The target is a secreted protein from Actinomycetes.

Target sequence: MALEDQLPALVGVVVGAVGSYVAAHFTERSRWRRARAERWDEKRFHTYMTYANTLKAQLRVAQRIGAARGFQNVADPLEPDEGLALLADAESRRASEWEAVLLVGDAETIGAARAWHEAVWNLELYARGMREDPAGWSRAYGQISQARDAFYACARRDLGITGPPPPSGRWPRPWQQPDLS

Starting minibinder: DLLEELADALSDDEIREAAEALYDAEEAAFEFFSREFERLVSRREAAEPGDPEEAEALSEAIRILMILMLLFNAIFDYVDDVLGEIKRRKERRR

Backbone model:
């Protein structure tokens, strides 16, 4: 019987085709989910880097106004009236990016980003002429480095970036406590 | 110590000029990397329907770009810390 001899082969071909289709479908679904997760991480990375750079630019303006007011460990003075206009522009750019951080960030990274902005704001009070004591300037300046490091630690953890952090903490920085020697 | 030698050798103006150059370079690098990041993402979206191999190559390029952005950020922060330390040592010697 020719049909009886072919039936096991035909069943094998059908089972093989169904198995291949299921395997291909399952593999494609898994690859699609992984690609989507990777793109969400890319968006968070770009958001964190963009926010960090808006805040660094804002800090730079505050430092330049502080130089014009005679505070230490800063350079490239910027006249306070002109500087305050640039500071307002910098805050507008930061506030615009802050909404993206709220959308994509985890709770710890959002908290650290807010704390870093608060540290910069405390220095801005000196740039605005609302506080004048030099020791207070030096303390506010030093606290920014700690807040920045905390933000990067949280952001790296959120993104799953492993390995040693950049060198930090052990070196005196221009915004850390003054040397008392 | 190298930092003490630099503090003796560099004037306040030279330290200021180095800091200004550093900050200008950091701003320019960030603008370039951010623009390239967005450009590569747009190209990948355009490639995905018709050329999945090109889309995958663009994903690798984006990963490399992210690594470069992290590396340059660390380099800029490190150099800024060094300049600050040099300035602090120079002020202490006075």
């Amino acid at each position: 019987m020719a049909l009886e001899d072919q039936l096991p082969a035909l069943v094998g071909v059908v089972v093989g085709a169904v198995g291949s289709y299921v395997a291909a479908h399952f593999t494609e679904r898994s690859r699609w989910r992984r690609a989507r997760a990777e793109r969400w991480d890319e968006k968070r990375f770009h958001t964190y880097m963009t926010y960090a750079n808006t805040l660094k630019a804002q800090l730079r303006v505050a430092q330049r106004i502080g130089a014009a007011r005679g505070f230490q460990n800063v350079a490239d003075p910027l006249e306070p009236d002109e500087g305050l206009a640039l500071l307002a522009d910098a805050e507008s750019r930061r506030a615009s990016e802050w909404e993206a951080v709220l959308l994509v960030g985890d709770a710890e990274t959002i908290g650290a980003a807010r704390a870093w902005h608060e540290a910069v704001w405390n220095l801005e009070l000196y740039a605005r002429g609302m506080r004048e004591d030099p020791a207070g300037w030096s303390r506010a300046y030093g606290q920014i480095s700690q807040a920045r490091d905390a933000f990067y630690a949280c952001a790296r953890r959120d993104l799953g970036i492993t390995g040693p952090p950049p060198p930090s903490g052990r070196w005196p920085r221009p915004w850390q406590q003054p040397d008392l020697s | 110590d190298l930092l003490e030698e630099l503090a003796d050798a560099l004037s306040d103006d030279e330290i200021r000029e180095a800091a200004e150059a550093l900050y200008d370079a950091e701003e320019a690098a960030f603008e370039f990397f951010s623009r390239e990041f967005e450009r590569l993402v747009s190209r990948r979206e355009a490639a995905e329907p018709g050329d999945p191999e090109e889309a995958e190559a663009l994903s690798e390029a984006i990963r490399i770009l992210m690594i470069l952005m992290l590396l340059f950020n660390a380099i800029f922060d490190y150099v800024d810390d060094v300049l600050g330390e040099i300035k602090r040592r120079k002020e202490r010697r006075r």

All structures here are computed, and the effects on binding are predictions that no experiment has tested.

## Mutant 1: R44Q

Q: Does R44Q, in binder helix 2, compromise recognition of the target?

A: Yes, predicted recognition is compromised, and the starting design remains the running best. Binder R44 forms a salt bridge with target E42 and rests against target R39 despite their shared positive charge. Neutral glutamine cannot make that bridge, a plausible cause, but the mutant's placement is too uncertain to show its contacts.

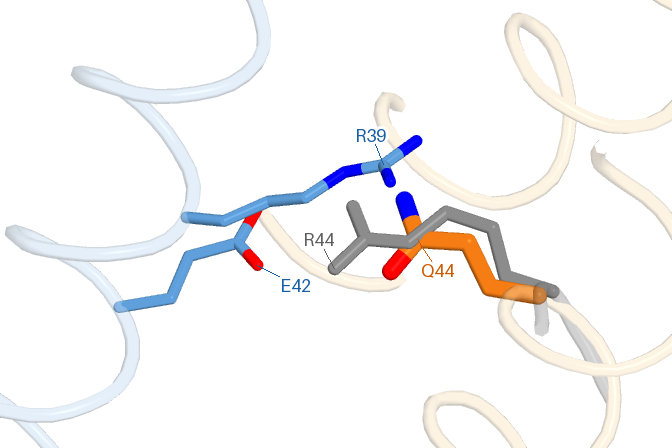
R44Q is overlaid on the earlier pose near target R39 and E42, with the old side chain gray, the new one orange and target residues blue. Here and below, any dashes link polar atoms that lie close in one sampled model; the text follows the consensus of the predictions, so the two can differ.

## Mutant 2: L70F

Q: Would L70F, in helix 3, make the binder bind any differently from the running best?

A: Yes, it is predicted to bind more weakly, so leucine stays. Binder L70 lies against target F45, while phenylalanine also reaches target Y152, R156, L159 and I161. The binder shifts, and its S34 loses a hydrogen bond to target H46. Accommodating the ring may cost more than the added packing returns.

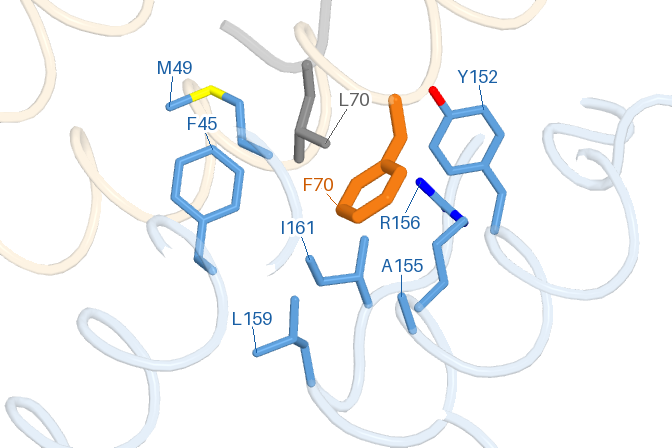
L70F is shown among target F45, Y152, R156, L159 and I161.

## Mutant 3: A7V

Q: Would A7V, in binder helix 1, be a gain or a loss for binding?

A: A predicted gain, and A7V joins the running best. Neither side chain touches the target consistently, but the binder moves, bringing its R16 against target A75 and its K87 against target N73. The larger valine may act indirectly, by adjusting how the helices meet that target loop.

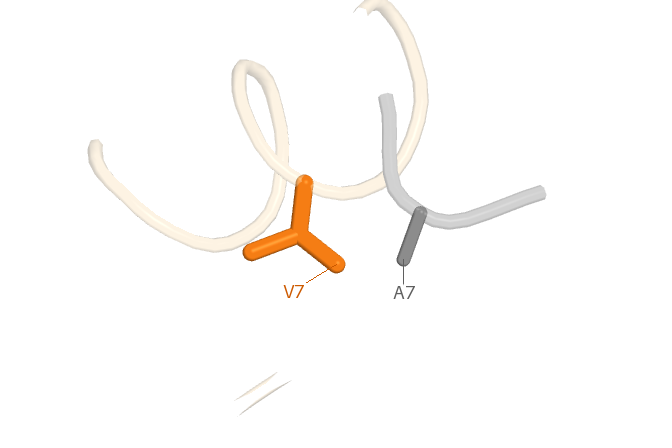
A7V is shown with no target residue near enough to draw.

## Mutant 4: V82I

Q: Does V82I, in binder helix 3, help or hurt?

A: It hurts predicted binding and is dropped. Valine and isoleucine both only graze target W175, so the local contact explains little. The cost may come from a shift that separates binder R16 and K87 from target A75 and N73.

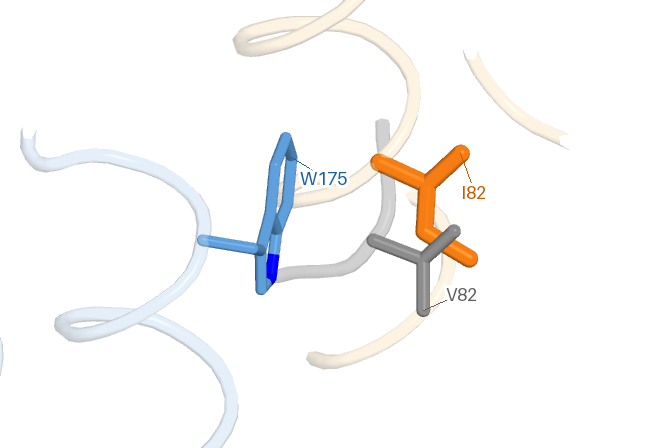
V82I is shown beside target W175.

## Mutant 5: D77A

Q: Could you tell me whether D77A, in helix 3, weakens or strengthens the binder's grip?

A: It greatly weakens the predicted grip, so aspartate stays. Binder D77 forms salt bridges with target K56 and R148, whereas alanine, in a shifted pose, simply rests against target P167. A methyl group cannot balance those positive charges, which probably accounts for the loss.

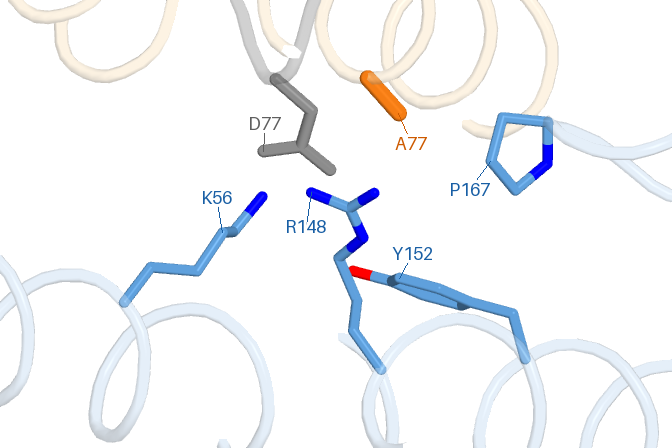
D77A is shown with target K56, R148, Y152 and P167.

## Mutant 6: Y78V

Q: Does Y78V, in binder helix 3, compromise recognition of the target?

A: Yes, modeled recognition suffers, and the edit is set aside. Binder Y78 lies against target W171 and P172, while valine finds no lasting contact and the binder moves. Tryptophan and proline offer good surfaces for an aromatic ring, and valine is probably too short to reach them.

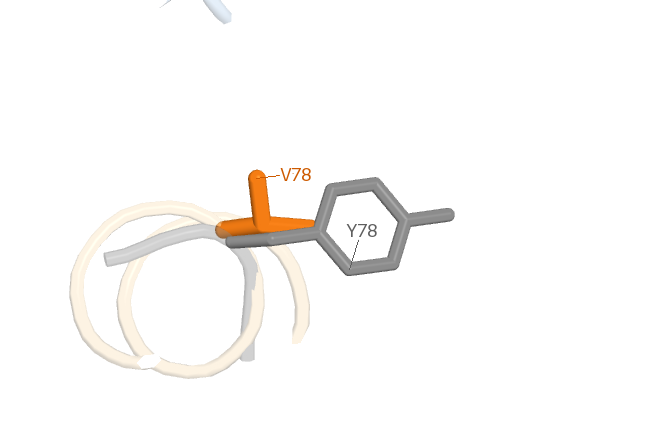
Y78V is shown with the old binder overlaid on the new pose and no target residue close enough to draw.

## Mutant 7: A74D

Q: Would A74D, in helix 3, make the binder bind any differently from the running best?

A: Yes, it is predicted to bind far more strongly, and A74D is carried forward with A7V. Binder A74 has no stable partner in the running best, but aspartate forms a salt bridge with target R156. As the pose adjusts, binder L70 meets target I161 and binder L71 meets target Y21. The new charge pair likely drives the gain, even though binder D81 now approaches the similarly charged target D149.

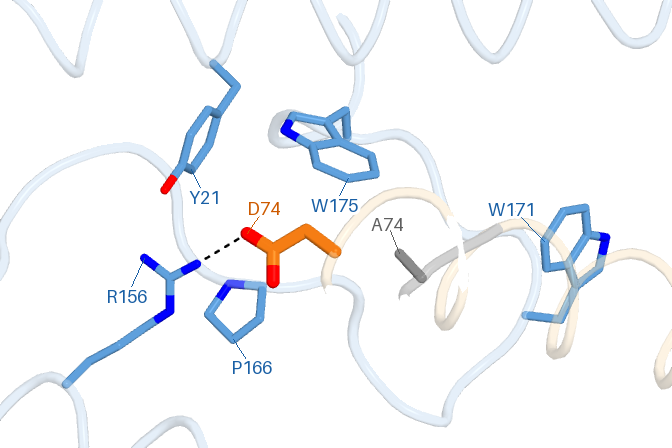
A74D is shown with target Y21, R156, P166, W171 and W175.

## Mutant 8: E26P

Q: Would E26P, in binder helix 2, be a gain or a loss for binding?

A: A large predicted loss, so glutamate stays. Binder E26 forms a salt bridge with target K56, whereas proline only brushes target R60. The binder shifts, and its R63 also loses a bridge to target E38. Proline lacks the backbone hydrogen bond donor a helix relies on, so distortion may compound the missing charge.

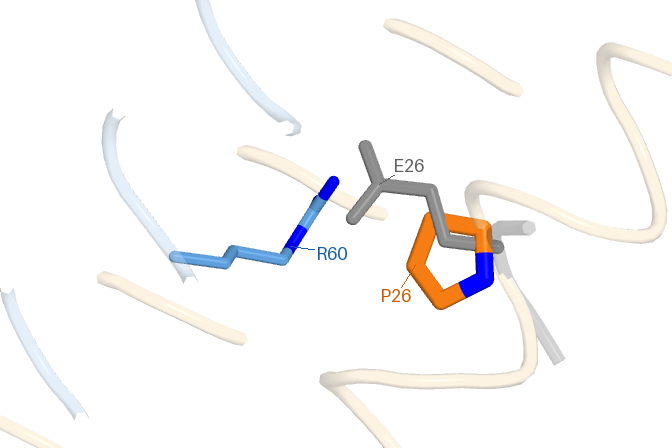
E26P is shown near target R60, with the old binder overlaid on the new pose.

## Mutant 9: N73W

Q: Does N73W, in binder helix 3, help or hurt?

A: It hurts predicted binding badly and is discarded. Binder N73 nestles against target M49 and Y152 and hydrogen bonds to target K56 and Y152. Tryptophan keeps the packing and adds target A52, but the hydrogen bonds vanish, and the displaced binder loses the bridge from its D74 to target R156. The site appears to need a compact polar side chain.

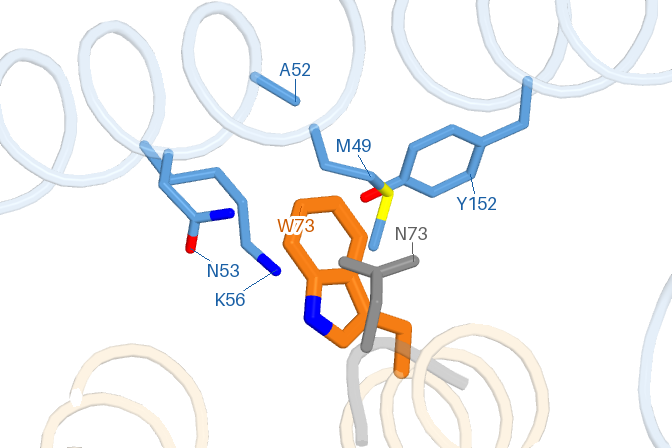
N73W is shown with target M49, A52, K56 and Y152.

## Mutant 10: N73P

Q: Could you tell me whether N73P, in helix 3, weakens or strengthens the binder's grip?

A: It sharply weakens the predicted grip, and asparagine stays. Proline cannot reproduce the hydrogen bonds from binder N73 to target K56 and Y152, and it may kink the helix. Both explanations are inferences, since the mutant cannot be placed reliably on the target.

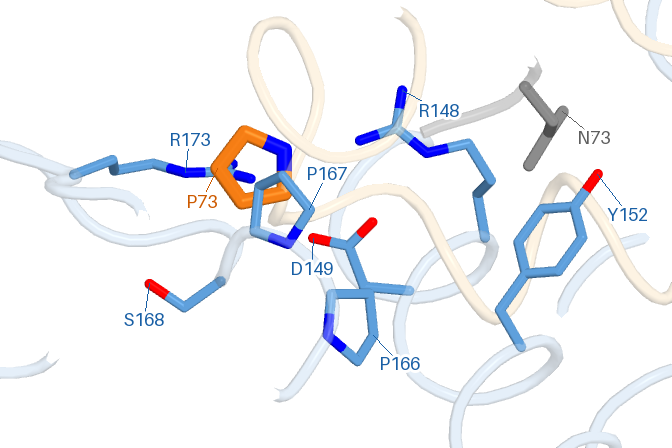
N73P is overlaid on the earlier pose, with target R148, D149 and Y152 among the residues drawn.

## Mutant 11: Y78K

Q: Does Y78K, in binder helix 3, compromise recognition of the target?

A: Yes, predicted recognition is severely compromised, so tyrosine stays. In the running best, binder Y78 now lies against target P167 and W175. Lysine holds no lasting contact, and the shifted binder loses packing elsewhere along with the bridge from its D74 to target R156. As with valine, the loss of the ring's broad surface seems to matter.

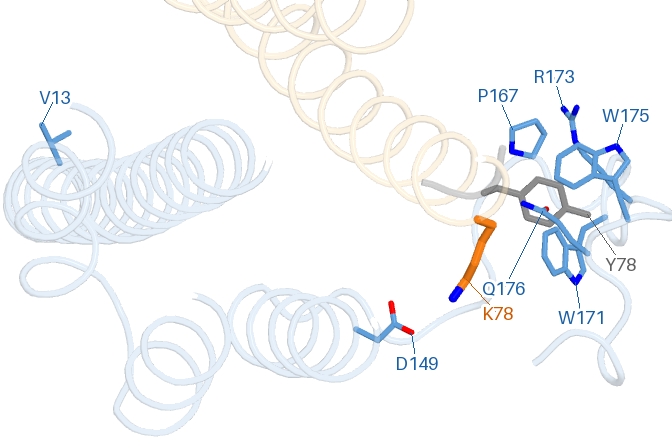
Y78K is shown with target residues including P167, W171, R173 and W175.

## Mutant 12: R44V

Q: Would R44V, in helix 2, make the binder bind any differently from the running best?

A: Yes, it is expected to bind far more weakly, and the edit is dropped. Valine has neither the charge nor the reach that lets binder R44 pair with target E42 and lie along target R39. That is a likely cause, though no dependable pose confirms it.

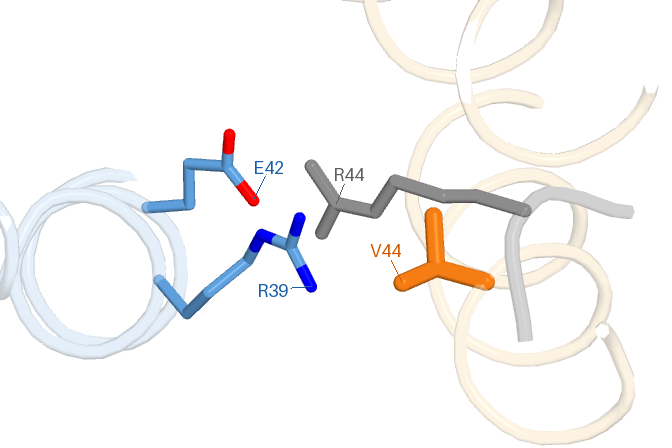
R44V is overlaid on the earlier pose beside target R39 and E42.

## Mutant 13: R44Y

Q: Would R44Y, in binder helix 2, be a gain or a loss for binding?

A: A large predicted loss, so arginine stays. Tyrosine offers bulk but no positive charge for target E42, and its contacts are again uncertain. With glutamine, valine and tyrosine all falling short, the missing salt bridge is the simplest shared explanation.

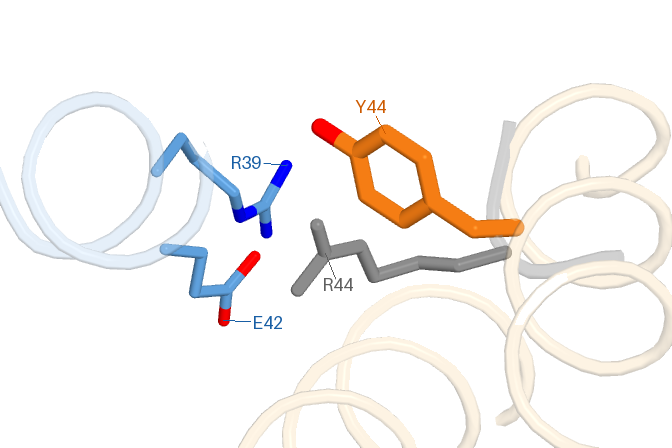
R44Y is overlaid on the earlier pose beside target R39 and E42.

## Mutant 14: G84W

Q: Does G84W, in binder helix 3, help or hurt?

A: It helps predicted binding, and G84W joins A7V and A74D. Glycine makes no consistent contact, whereas tryptophan spreads against target Q72, N73 and Y141. In the adjusted pose, binder Y23 reaches target V74 and binder M69 reaches target M49. Binder L71 leaves target Y21, and binder K87 loses a hydrogen bond to the backbone of target N73, but the added packing apparently outweighs this.

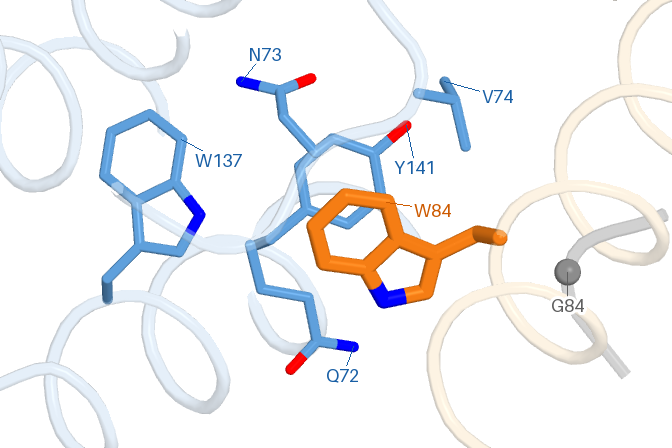
G84W is shown with target Q72, N73, V74, W137 and Y141.

## Mutant 15: R88K

Q: Could you tell me whether R88K, in helix 3, weakens or strengthens the binder's grip?

A: Neither, the predicted grip is essentially unchanged, and arginine stays. Both side chains are positive and only skim target Q72. Elsewhere, binder D80 loses a hydrogen bond to target Y141 while binder D77 escapes the like charge of target D149, changes that may offset each other.

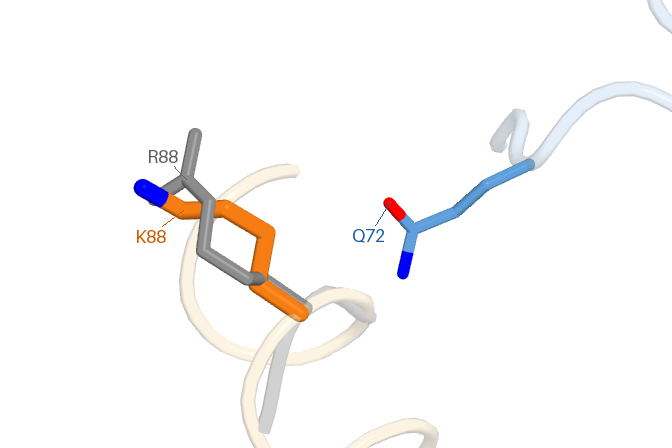
R88K is shown near target Q72, with the old binder overlaid on the new pose.

## Mutant 16: R16S

Q: Does R16S, in binder helix 2, compromise recognition of the target?

A: No, predicted recognition is about the same, and the running best stands. Binder R16 lies against target A75 and D76, forming a salt bridge with the latter. Serine instead hydrogen bonds to target D76 and the backbone of target V74, which seems to be an even exchange.

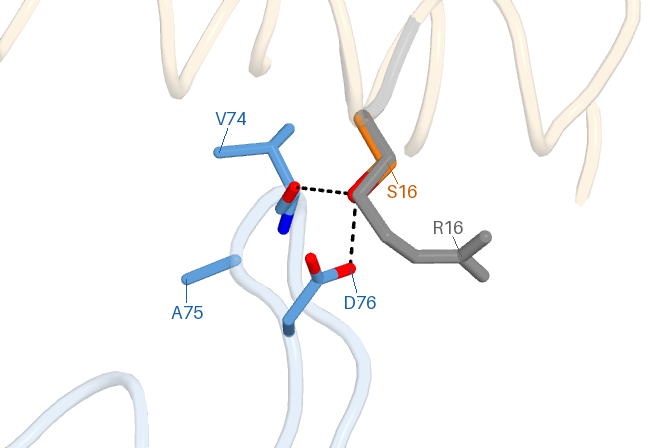
R16S is shown with target V74, A75 and D76, with the old binder overlaid on the new pose.

## Mutant 17: R63Q

Q: Would R63Q, in helix 3, make the binder bind any differently from the running best?

A: No, modeled binding is essentially no different, and the edit is not kept. Binder R63 forms a salt bridge with target E38, which glutamine hardly reaches. This bridge appears to add little, perhaps because water competes well for charges at the edge of an interface.

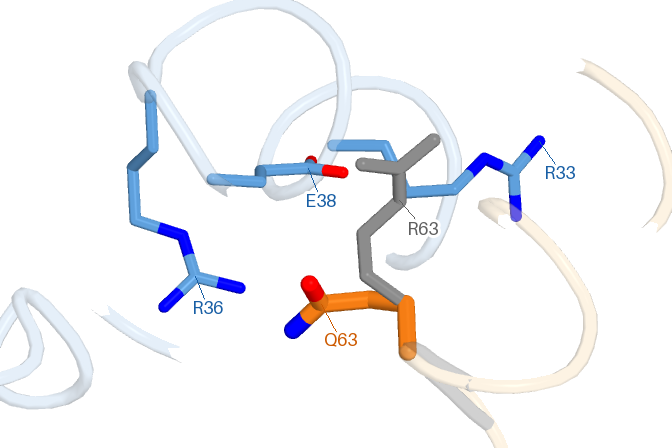
R63Q is shown near target R33, R36 and E38, with the old binder overlaid on the new pose.

## What the target wants

The overall best design carries A7V/A74D/G84W. It is predicted to bind far better than the starting design, with a confidently modeled interface.

Final sequence: DLLEELVDALSDDEIREAAEALYDAEEAAFEFFSREFERLVSRREAAEPGDPEEAEALSEAIRILMILMLLFNDIFDYVDDVLWEIKRRKERRR

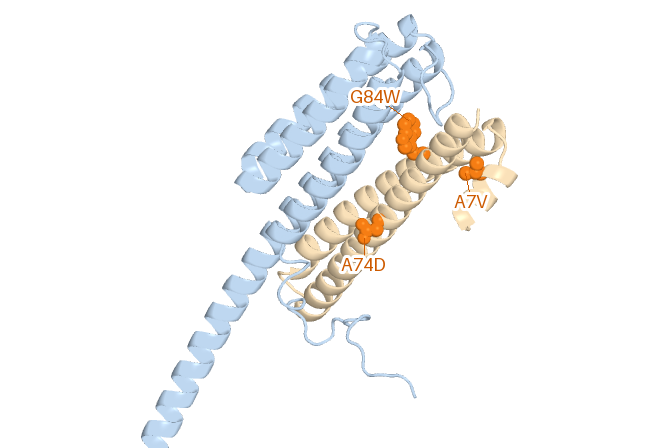
The final complex shows the target in pale blue and the binder in pale orange, with the A7V/A74D/G84W side chains as orange spheres.

The predictions favor acidic binder residues facing the target's positive patch: E26 for target K56, D77 for target K56 and R148, and D74 for target R156. They also favor arginine at binder position 44, opposite target E42, and a compact asparagine at binder position 73 to hydrogen bond with target K56 and Y152.

Alongside these polar contacts, binder F30, M66, M69 and L70 cover the target's F45 and M49 patch, though only position 70 is varied here. Tryptophan is favored at binder position 84, against target Q72, N73 and Y141. Valine at binder position 7 seems to help indirectly. Tyrosine is preferred to valine or lysine at binder position 78, although it has no steady target contact in the final model.

The predictions argue against removing the charge of binder R44 or D77, placing proline at binder positions 26 or 73, and adding bulk through L70F, N73W or V82I. Binder positions 16, 63 and 88 look more forgiving, each tolerating the substitution tried there.